# Substitutions in a nanobody directed at an archaeal SIS domain-containing protein

The target is an SIS domain-containing protein from Archaea.

Target sequence: MGKALVATLGAGRGTWGHVARLIATEEWDSILLVSNEWAKEKFAPAKGVEWILLNNRAGFDIIKDTIKEKLPKGEIAISMASGAGKEHMALIAALNETKRTYTIVTLTKNGIKYY

Starting nanobody, numbered sequentially: EVQLVESGGGVVQPGGSLRLSCAASGFTFSDLIMYWYRQAAGIERELIASIYDDGFTVYVDSVKGRFTISRDNSENTMYLQMNSLRAEDTGLYYCAAIPVKGDDRNMYWGQGTLVTVSS

In silico complex, binder last:
Amino acid sequence: MGKALVATLGAGRGTWGHVARLIATEEWDSILLVSNEWAKEKFAPAKGVEWILLNNRAGFDIIKDTIKEKLPKGEIAISMASGAGKEHMALIAALNETKRTYTIVTLTKNGIKYY
Amino acid sequence: EVQLVESGGGVVQPGGSLRLSCAASGFTFSDLIMYWYRQAAGIERELIASIYDDGFTVYVDSVKGRFTISRDNSENTMYLQMNSLRAEDTGLYYCAAIPVKGDDRNMYWGQGTLVTVSS
Repeated sequence: MGKALVATLGAGRGTWGHVARLIATEEWDSILLVSNEWAKEKFAPAKGVEWILLNNRAGFDIIKDTIKEKLPKGEIAISMASGAGKEHMALIAALNETKRTYTIVTLTKNGIKYY
Repeated sequence: EVQLVESGGGVVQPGGSLRLSCAASGFTFSDLIMYWYRQAAGIERELIASIYDDGFTVYVDSVKGRFTISRDNSENTMYLQMNSLRAEDTGLYYCAAIPVKGDDRNMYWGQGTLVTVSS
């Protein structure tokens, strides 16, 4: 099993280039985007991705449980460069409740970094 | 309000090349995410290439290596260089844009420019 990317993708379009570059820069076995229908219609990933499509009224536990059900197998790298606090917290809670280990991935001027 | 005007479409033989242009106005050009879509007859409009406000480019597999999207912020123009054209590339090509700043969440579209690949 290779590495999977799990990322939030929100309405802040200034962050979309960062997420698009993350998707394109590494060889991901799978990509899961925690997002919404509006973003899915506009965002242009370089590779096929799987989507969690949340409405703007989704409660925390619904978001968390939906993420838990769709977490990919294998090693997980997460990005929360895009999105809002509720889905960020829900992603972390889902990882904690499933006892999944993960790294944080981001882009810097010196390239992709894991923490 | 963003306004987009495409040009450069035409008739070309398989294996040929075309360069499409999309002139943008009504917004700070460097603050746009821009896209090329195409629509073949009887098919839904499909995204083929994107260029982000920071210059990062994305392509779908069917055009990767043949098409190059670029932007010239000094001319407020996005381009699509299309090489090694195939019959399946025939269609109406649209540019589109989304502002990255402000509350405007609309996607803006040009009128389309026709590309026909036939012998």

All structures and binding effects described here come from computation, and none has been measured.

## Round 1: Ile98→Ala

Ile98, in the binder's CDR3, rests against target Arg13 and Lys42. In silico, the Ile98→Ala variant's affinity declines steeply relative to the starting design, which remains the parent.

No reliable bound arrangement emerges. Alanine is probably too short to cover the hydrocarbon portions of those long, basic side chains.

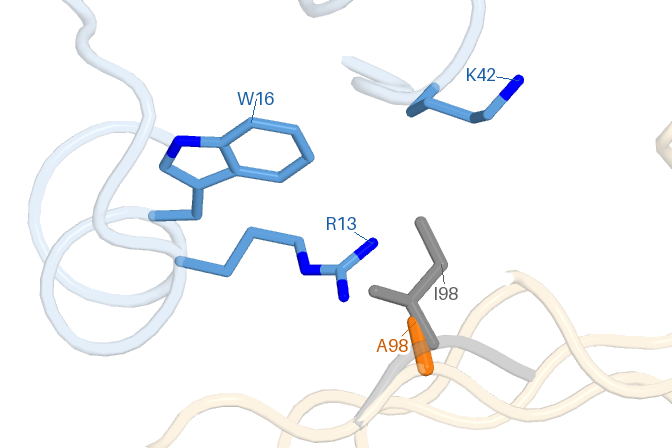
Ile98→Ala beside target Arg13, Trp16 and Lys42, with the old side chain gray, the new one orange and target residues blue. Dashes in these pictures mark polar contacts in a single prediction; the text counts only contacts that most of the models share.

## Round 2: Tyr52→Phe/Ile98→Asp

Tyr52 of CDR2 lies against target Trp16, Gly17 and Ala20 and hydrogen-bonds to the Ala44 backbone, while binder Ile98 meets target Arg13 and Lys42. The computed call on Tyr52→Phe/Ile98→Asp is much worse binding, and the parent stays.

The variant cannot be placed with confidence. Phenylalanine lacks the hydrogen-bonding hydroxyl, and aspartate puts a charge where hydrocarbon packed. Either could be responsible.

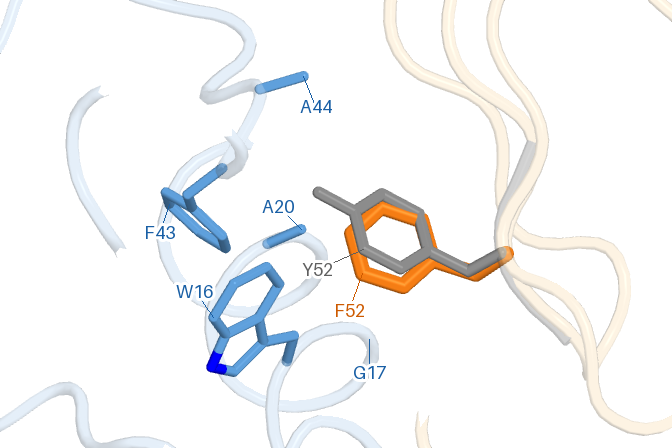
Tyr52→Phe, overlaid on the parent's pose, with target Trp16, Gly17, Ala20, Phe43 and Ala44.

## Round 3: Asp104→Tyr/Arg105→Asp

In CDR3, the Asp104 backbone hydrogen-bonds to target Arg13, and Arg105 leans on target Trp38, near the like-charged Arg13. In short, Asp104→Tyr/Arg105→Asp is expected to bind worse, and the pair is dropped.

Tyr104 keeps the backbone bond, while Asp105 touches target Trp38 and bonds to it through its own backbone. These contacts do not explain the decline, since the apparent charge repulsion is gone.

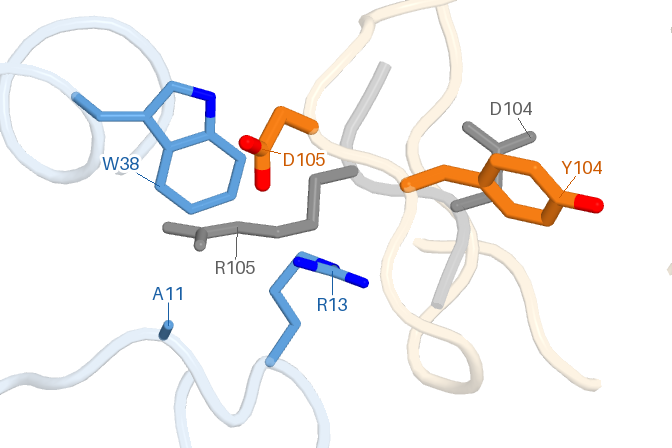
Asp104→Tyr/Arg105→Asp with target Ala11, Arg13 and Trp38.

## Round 4: Phe56→Ala/Arg105→Val

Phe56 of CDR2 covers the target's helical Ala20, Arg21 and Ala24, and binder Arg105 contacts target Trp38. Applied to this binder, Phe56→Ala/Arg105→Val is predicted to be detrimental, so the parent is kept.

Val105 still meets target Trp38. Ala56 touches target Gly17 and Arg21 but leaves Ala20 and Ala24. Binder Leu47 and Asp54 gain contacts, which may not make up for the smaller side chains.

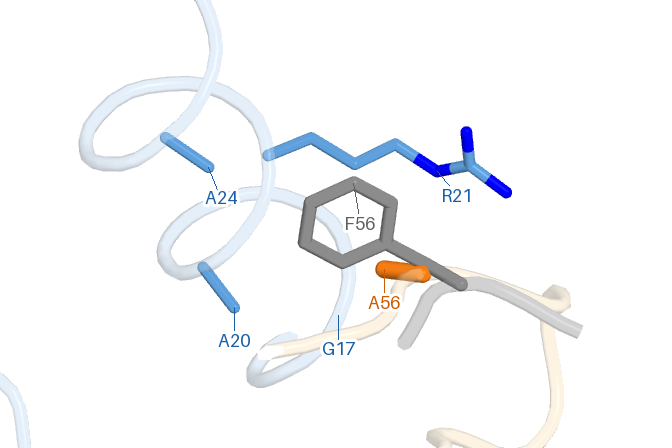
Phe56→Ala with target Gly17, Ala20, Arg21 and Ala24.

## Round 5: Phe56→Leu/Val58→Ala

Within CDR2, Phe56 spans target Ala20, Arg21 and Ala24, and Val58 sits against Ala46 in a target loop. Following Phe56→Leu/Val58→Ala, the binder is expected to hold the target less tightly, and neither substitution is retained.

Leu56 no longer reaches target Ala24, and Ala58 only grazes target Ala44 and Ala46. Thinner nonpolar packing at either site is a plausible cause.

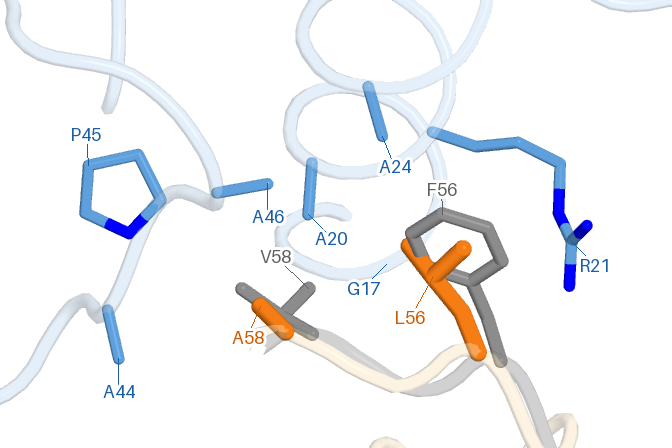
Phe56→Leu/Val58→Ala with target Ala20, Arg21, Ala24, Ala44 and Ala46.

## Round 6: Val58→Thr

Binder Val58, which touches target Ala46, is replaced by a polar residue of similar shape. The modelled effect of Val58→Thr on binding is about neutral, and the parent keeps valine.

Thr58 contacts target Pro45 and Ala46 and hydrogen-bonds to the Ala44 backbone. The new bond may only repay the cost of stripping water from the hydroxyl.

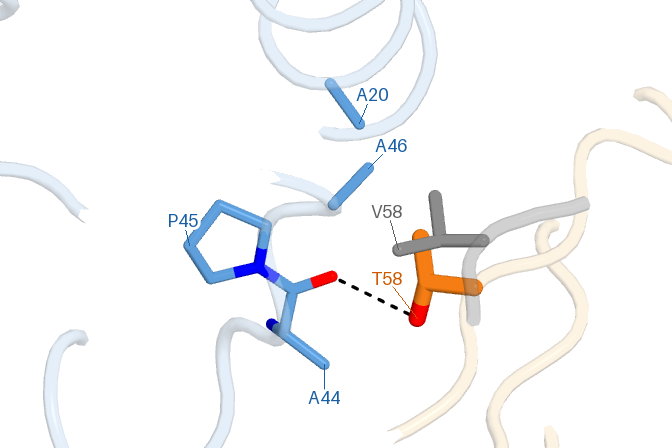
Val58→Thr with target Ala20, Ala44, Pro45 and Ala46.

## Round 7: Asp54→Asn

Asp54 of CDR2 forms a salt bridge with target Arg21. In silico, the Asp54→Asn variant's affinity improves over the parent's, and it becomes the new parent.

Asn54 gives up the salt bridge, settles against target Gly17 and hydrogen-bonds to its backbone. Glycine leaves the helix backbone accessible, and an amide can donate a hydrogen bond to a carbonyl where a carboxylate cannot. That close fit is probably worth more than the charge pair.

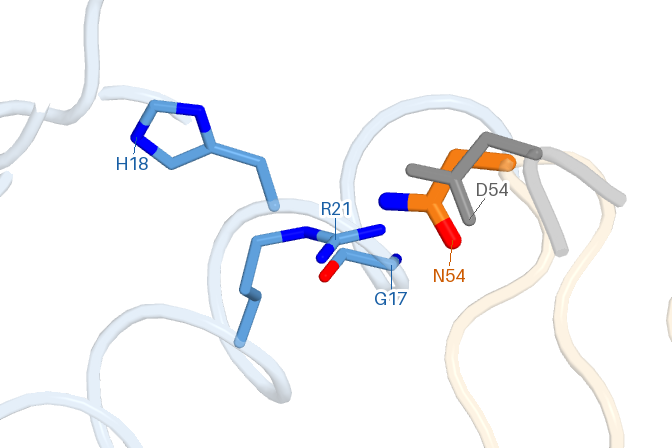
Asp54→Asn with target Gly17, His18 and Arg21.

## Round 8: Ile98→Leu/Val100→Thr

Both CDR3 residues contact target Arg13, and Ile98 also meets target Lys42. The computed call on Ile98→Leu/Val100→Thr is better binding, and both substitutions join Asn54 in the parent.

Leu98 keeps those contacts and adds target Trp16, while Thr100 stays against target Arg13. Leucine branches farther from the backbone, which may let it reach the indole ring, although this round does not separate the substitutions.

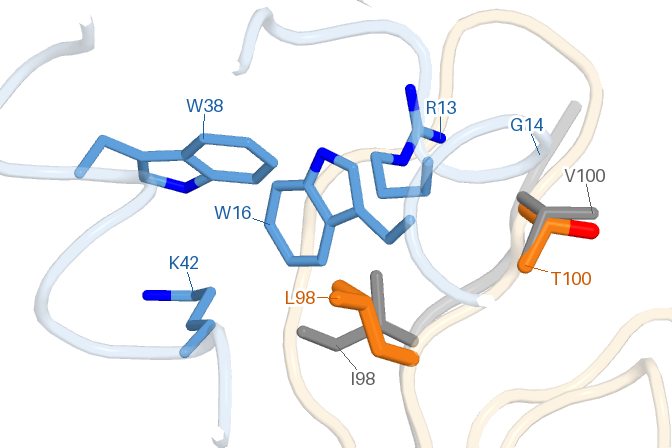
Ile98→Leu/Val100→Thr with target Arg13, Gly14, Trp16, Trp38 and Lys42.

## Round 9: Met34→Leu/Thr100→Val

Met34 of CDR1 has no persistent contact with the target, and binder Thr100 touches target Arg13. In short, Met34→Leu/Thr100→Val is expected to change little, and the parent stands.

Leu34 likewise makes no lasting contact, and Val100 meets target Arg13 and Gly14. Unless the substitutions offset each other, this suggests that Leu98 matters more than Thr100 in round 8.

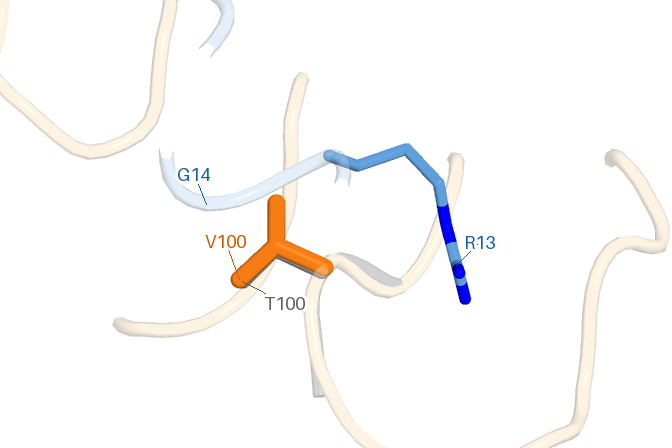
Thr100→Val with target Arg13 and Gly14.

## Round 10: Tyr52→Asp/Asn54→Asp

In this parent, Tyr52 lies against target Trp16, Gly17, Ala20 and Phe43 and bonds to the Ala44 backbone. Binder Asn54 bonds to the backbone of target Gly17. Tyr52→Asp/Asn54→Asp is predicted to be highly detrimental to binding and is discarded.

No dependable complex is obtained. Restoring Asp54 reverses the gain of round 7, and trading a well-packed ring for a small charged group probably adds to the loss.

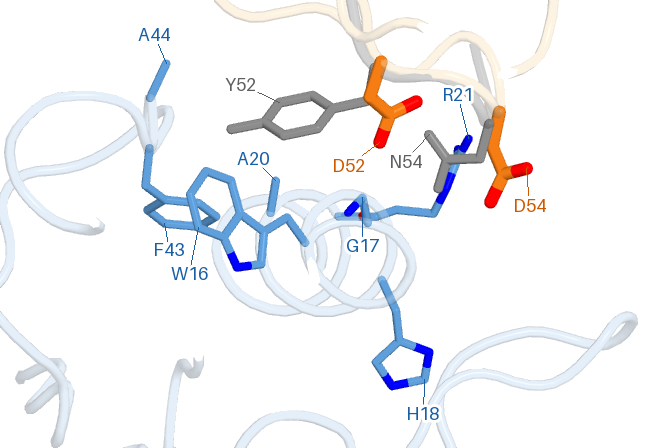
Tyr52→Asp/Asn54→Asp, overlaid on the parent's pose, with target Trp16, Gly17, Ala20, Arg21, Phe43 and Ala44.

## Round 11: Val58→Ile/Thr100→Val

Binder Val58 touches target Ala46, and binder Thr100 touches target Arg13. Following Val58→Ile/Thr100→Val, the nanobody is expected to bind far less tightly, so the parent is unchanged.

Ile58 shifts to target Ala44 and Pro45, and Val100 meets target Arg13 and Gly14. Because Val100 is tolerated in round 9, suspicion falls on the extra bulk of isoleucine, though the contacts hardly explain so large a drop.

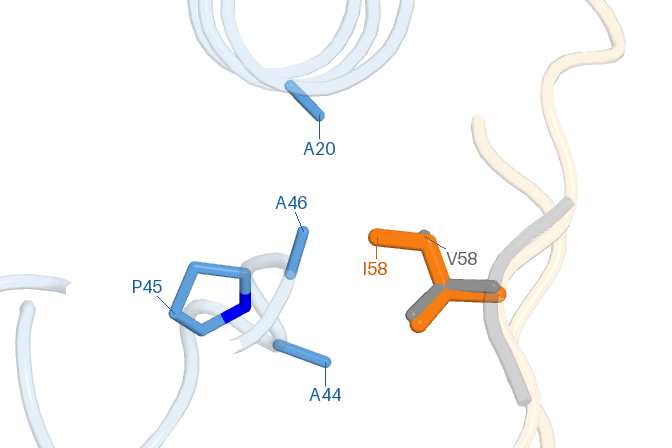
Val58→Ile with target Ala20, Ala44, Pro45 and Ala46.

## Round 12: Leu98→Asp

Binder Leu98 nestles among target Arg13, Trp16 and Lys42. The modelled effect of Leu98→Asp on binding is strongly negative, and leucine stays.

The variant's position on the target is uncertain. Although arginine and lysine might seem to invite an acid, this site appears to need nonpolar packing against their stems and the tryptophan ring.

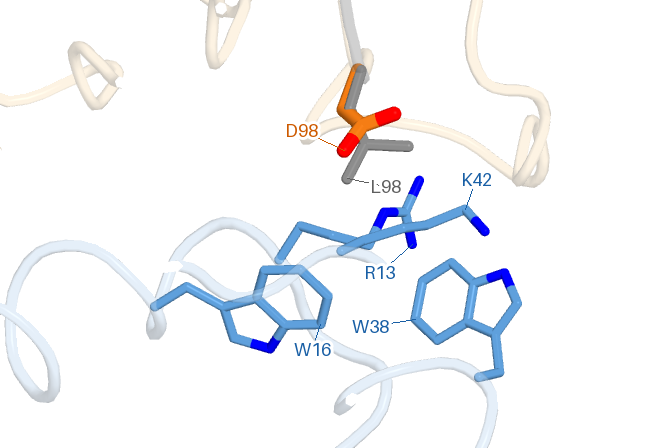
Leu98→Asp, overlaid on the parent's pose, with target Arg13, Trp16, Trp38 and Lys42.

## Round 13: Tyr52→Trp/Phe56→Tyr

Binder Tyr52 bridges the target's Trp16 helix and its Phe43–Ala44 loop, while binder Phe56 covers target Ala20, Arg21 and Ala24. In silico, the Tyr52→Trp/Phe56→Tyr variant's affinity falls far below the parent's, and it is set aside.

There is no trustworthy pose from which to read contacts. Tryptophan may be too large and lacks tyrosine's hydroxyl, but a penalty from Tyr56 cannot be excluded.

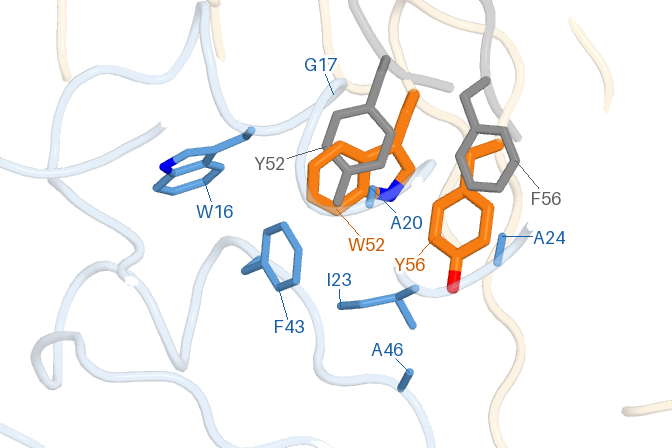
Tyr52→Trp/Phe56→Tyr with target Trp16, Gly17, Ala20, Ala24 and Phe43.

## Round 14: Tyr35→Ser

Tyr35 of CDR1 hydrogen-bonds to the backbone of target Lys42. The computed call on Tyr35→Ser is worse binding, and the parent is retained.

Ser35 makes no stable contact with the target, and binder Tyr52 loses touch with target Phe43. Serine is presumably too short for the bond and may also leave Tyr52 less well supported.

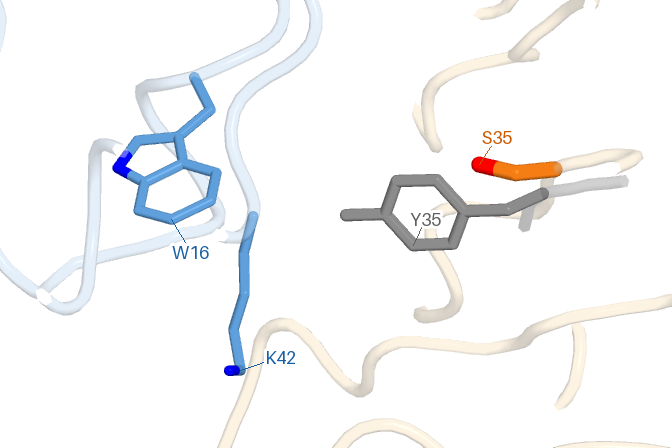
Tyr35→Ser with target Trp16 and Lys42.

## Round 15: Tyr35→Asn/Phe56→Val

Binder Tyr35 bonds to the target's Lys42 backbone, and binder Phe56 lies over target Ala20, Arg21 and Ala24. In short, Tyr35→Asn/Phe56→Val is expected to bind better, and this variant becomes the parent.

Asn35 has no lasting target contact, and Val56 keeps only target Ala20 and Arg21. Elsewhere, however, the Asn54 backbone bonds to target Arg21, Val58 reaches target Pro45, and Thr100 forms a backbone-to-backbone hydrogen bond with target Gly14. The smaller residues may together let the loops seat more closely, though neither can be credited alone.

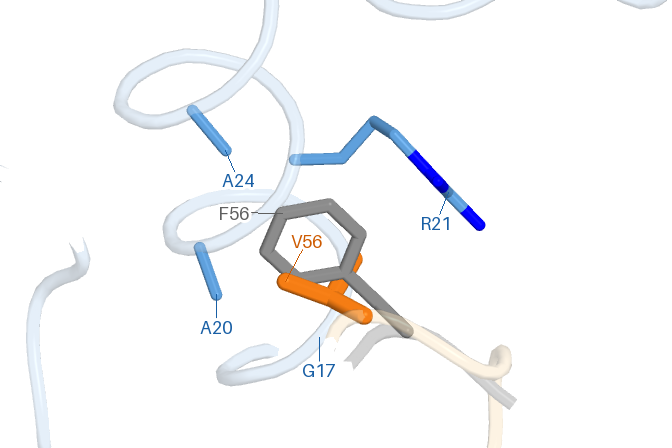
Phe56→Val with target Gly17, Ala20, Arg21 and Ala24.

## Round 16: Leu98→Tyr

Binder Leu98 contacts target Arg13, Trp16 and Lys42. Applied to this parent, Leu98→Tyr is predicted to be severely detrimental and is not adopted.

Tyr98 keeps target Arg13 and Lys42 but loses Trp16, and binder Met107 parts from target Lys42. The rigid ring probably fits poorly in a space suited to a medium aliphatic side chain.

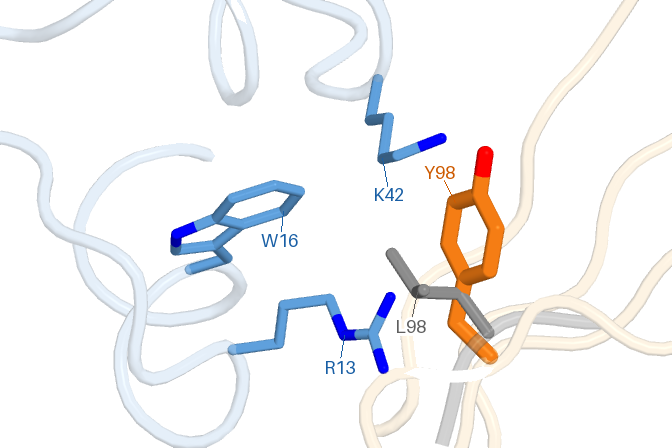
Leu98→Tyr with target Arg13, Trp16 and Lys42.

## Round 17: Val56→Phe/Thr100→Val

Binder Val56 touches target Ala20 and Arg21, while Thr100 rests on target Arg13 and shares a backbone bond with Gly14. Following Val56→Phe/Thr100→Val, the binder is expected to hold the target far less tightly, and the parent stands.

Phe56 regains target Ala24, and framework Leu47 meets target Ala44. However, Val100 lacks the bond to target Gly14, Asn54 loses its bonds to target Gly17 and Arg21, and Val58 leaves target Pro45. The pair seems to undo the seating gained in round 15.

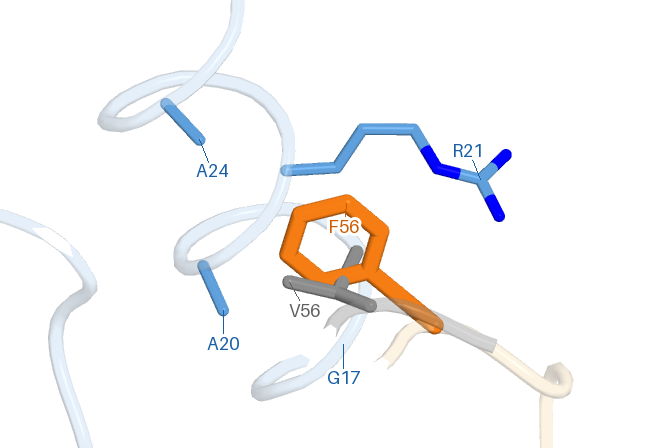
Val56→Phe with target Gly17, Ala20, Arg21 and Ala24.

## Final design

The best design is that of round 15, carrying Tyr35→Asn/Asp54→Asn/Phe56→Val/Ile98→Leu/Val100→Thr. It is predicted to bind far better than the start, with a confidently modelled interface.

Final sequence: EVQLVESGGGVVQPGGSLRLSCAASGFTFSDLIMNWYRQAAGIERELIASIYDNGVTVYVDSVKGRFTISRDNSENTMYLQMNSLRAEDTGLYYCAALPTKGDDRNMYWGQGTLVTVSS

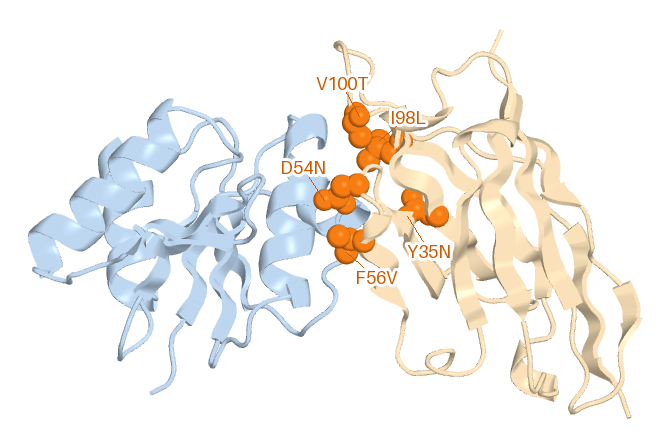
The final complex, with the target pale blue, the binder pale orange and side chains that differ from the start as orange spheres.

## What the predictions favor

The predictions favor an interface carried by CDR2 and CDR3, which meet around target Trp16. Binder position 98 needs a medium aliphatic residue, with leucine reaching that ring as well as target Arg13 and Lys42. Position 52 appears to need tyrosine for both packing and a bond to the target backbone, although it is never substituted alone. At position 54, a neutral amide beside target Gly17 is preferred to a salt bridge.

Compact, β-branched residues suit the neighboring binder positions: valine or threonine at 58, threonine at 100 (valine seems tolerated in an earlier parent), and valine at 56 when paired with Asn35. Smaller is not generally better, since variants with Ser35, Ala56 or Leu56 all fare worse.

The predictions disfavor alanine, aspartate or tyrosine at binder position 98, along with the pairs that replace Tyr52, resize Val58 or remove Arg105. Despite the basic residues on this target surface, they reward nonpolar fit and backbone hydrogen bonds over added negative charge.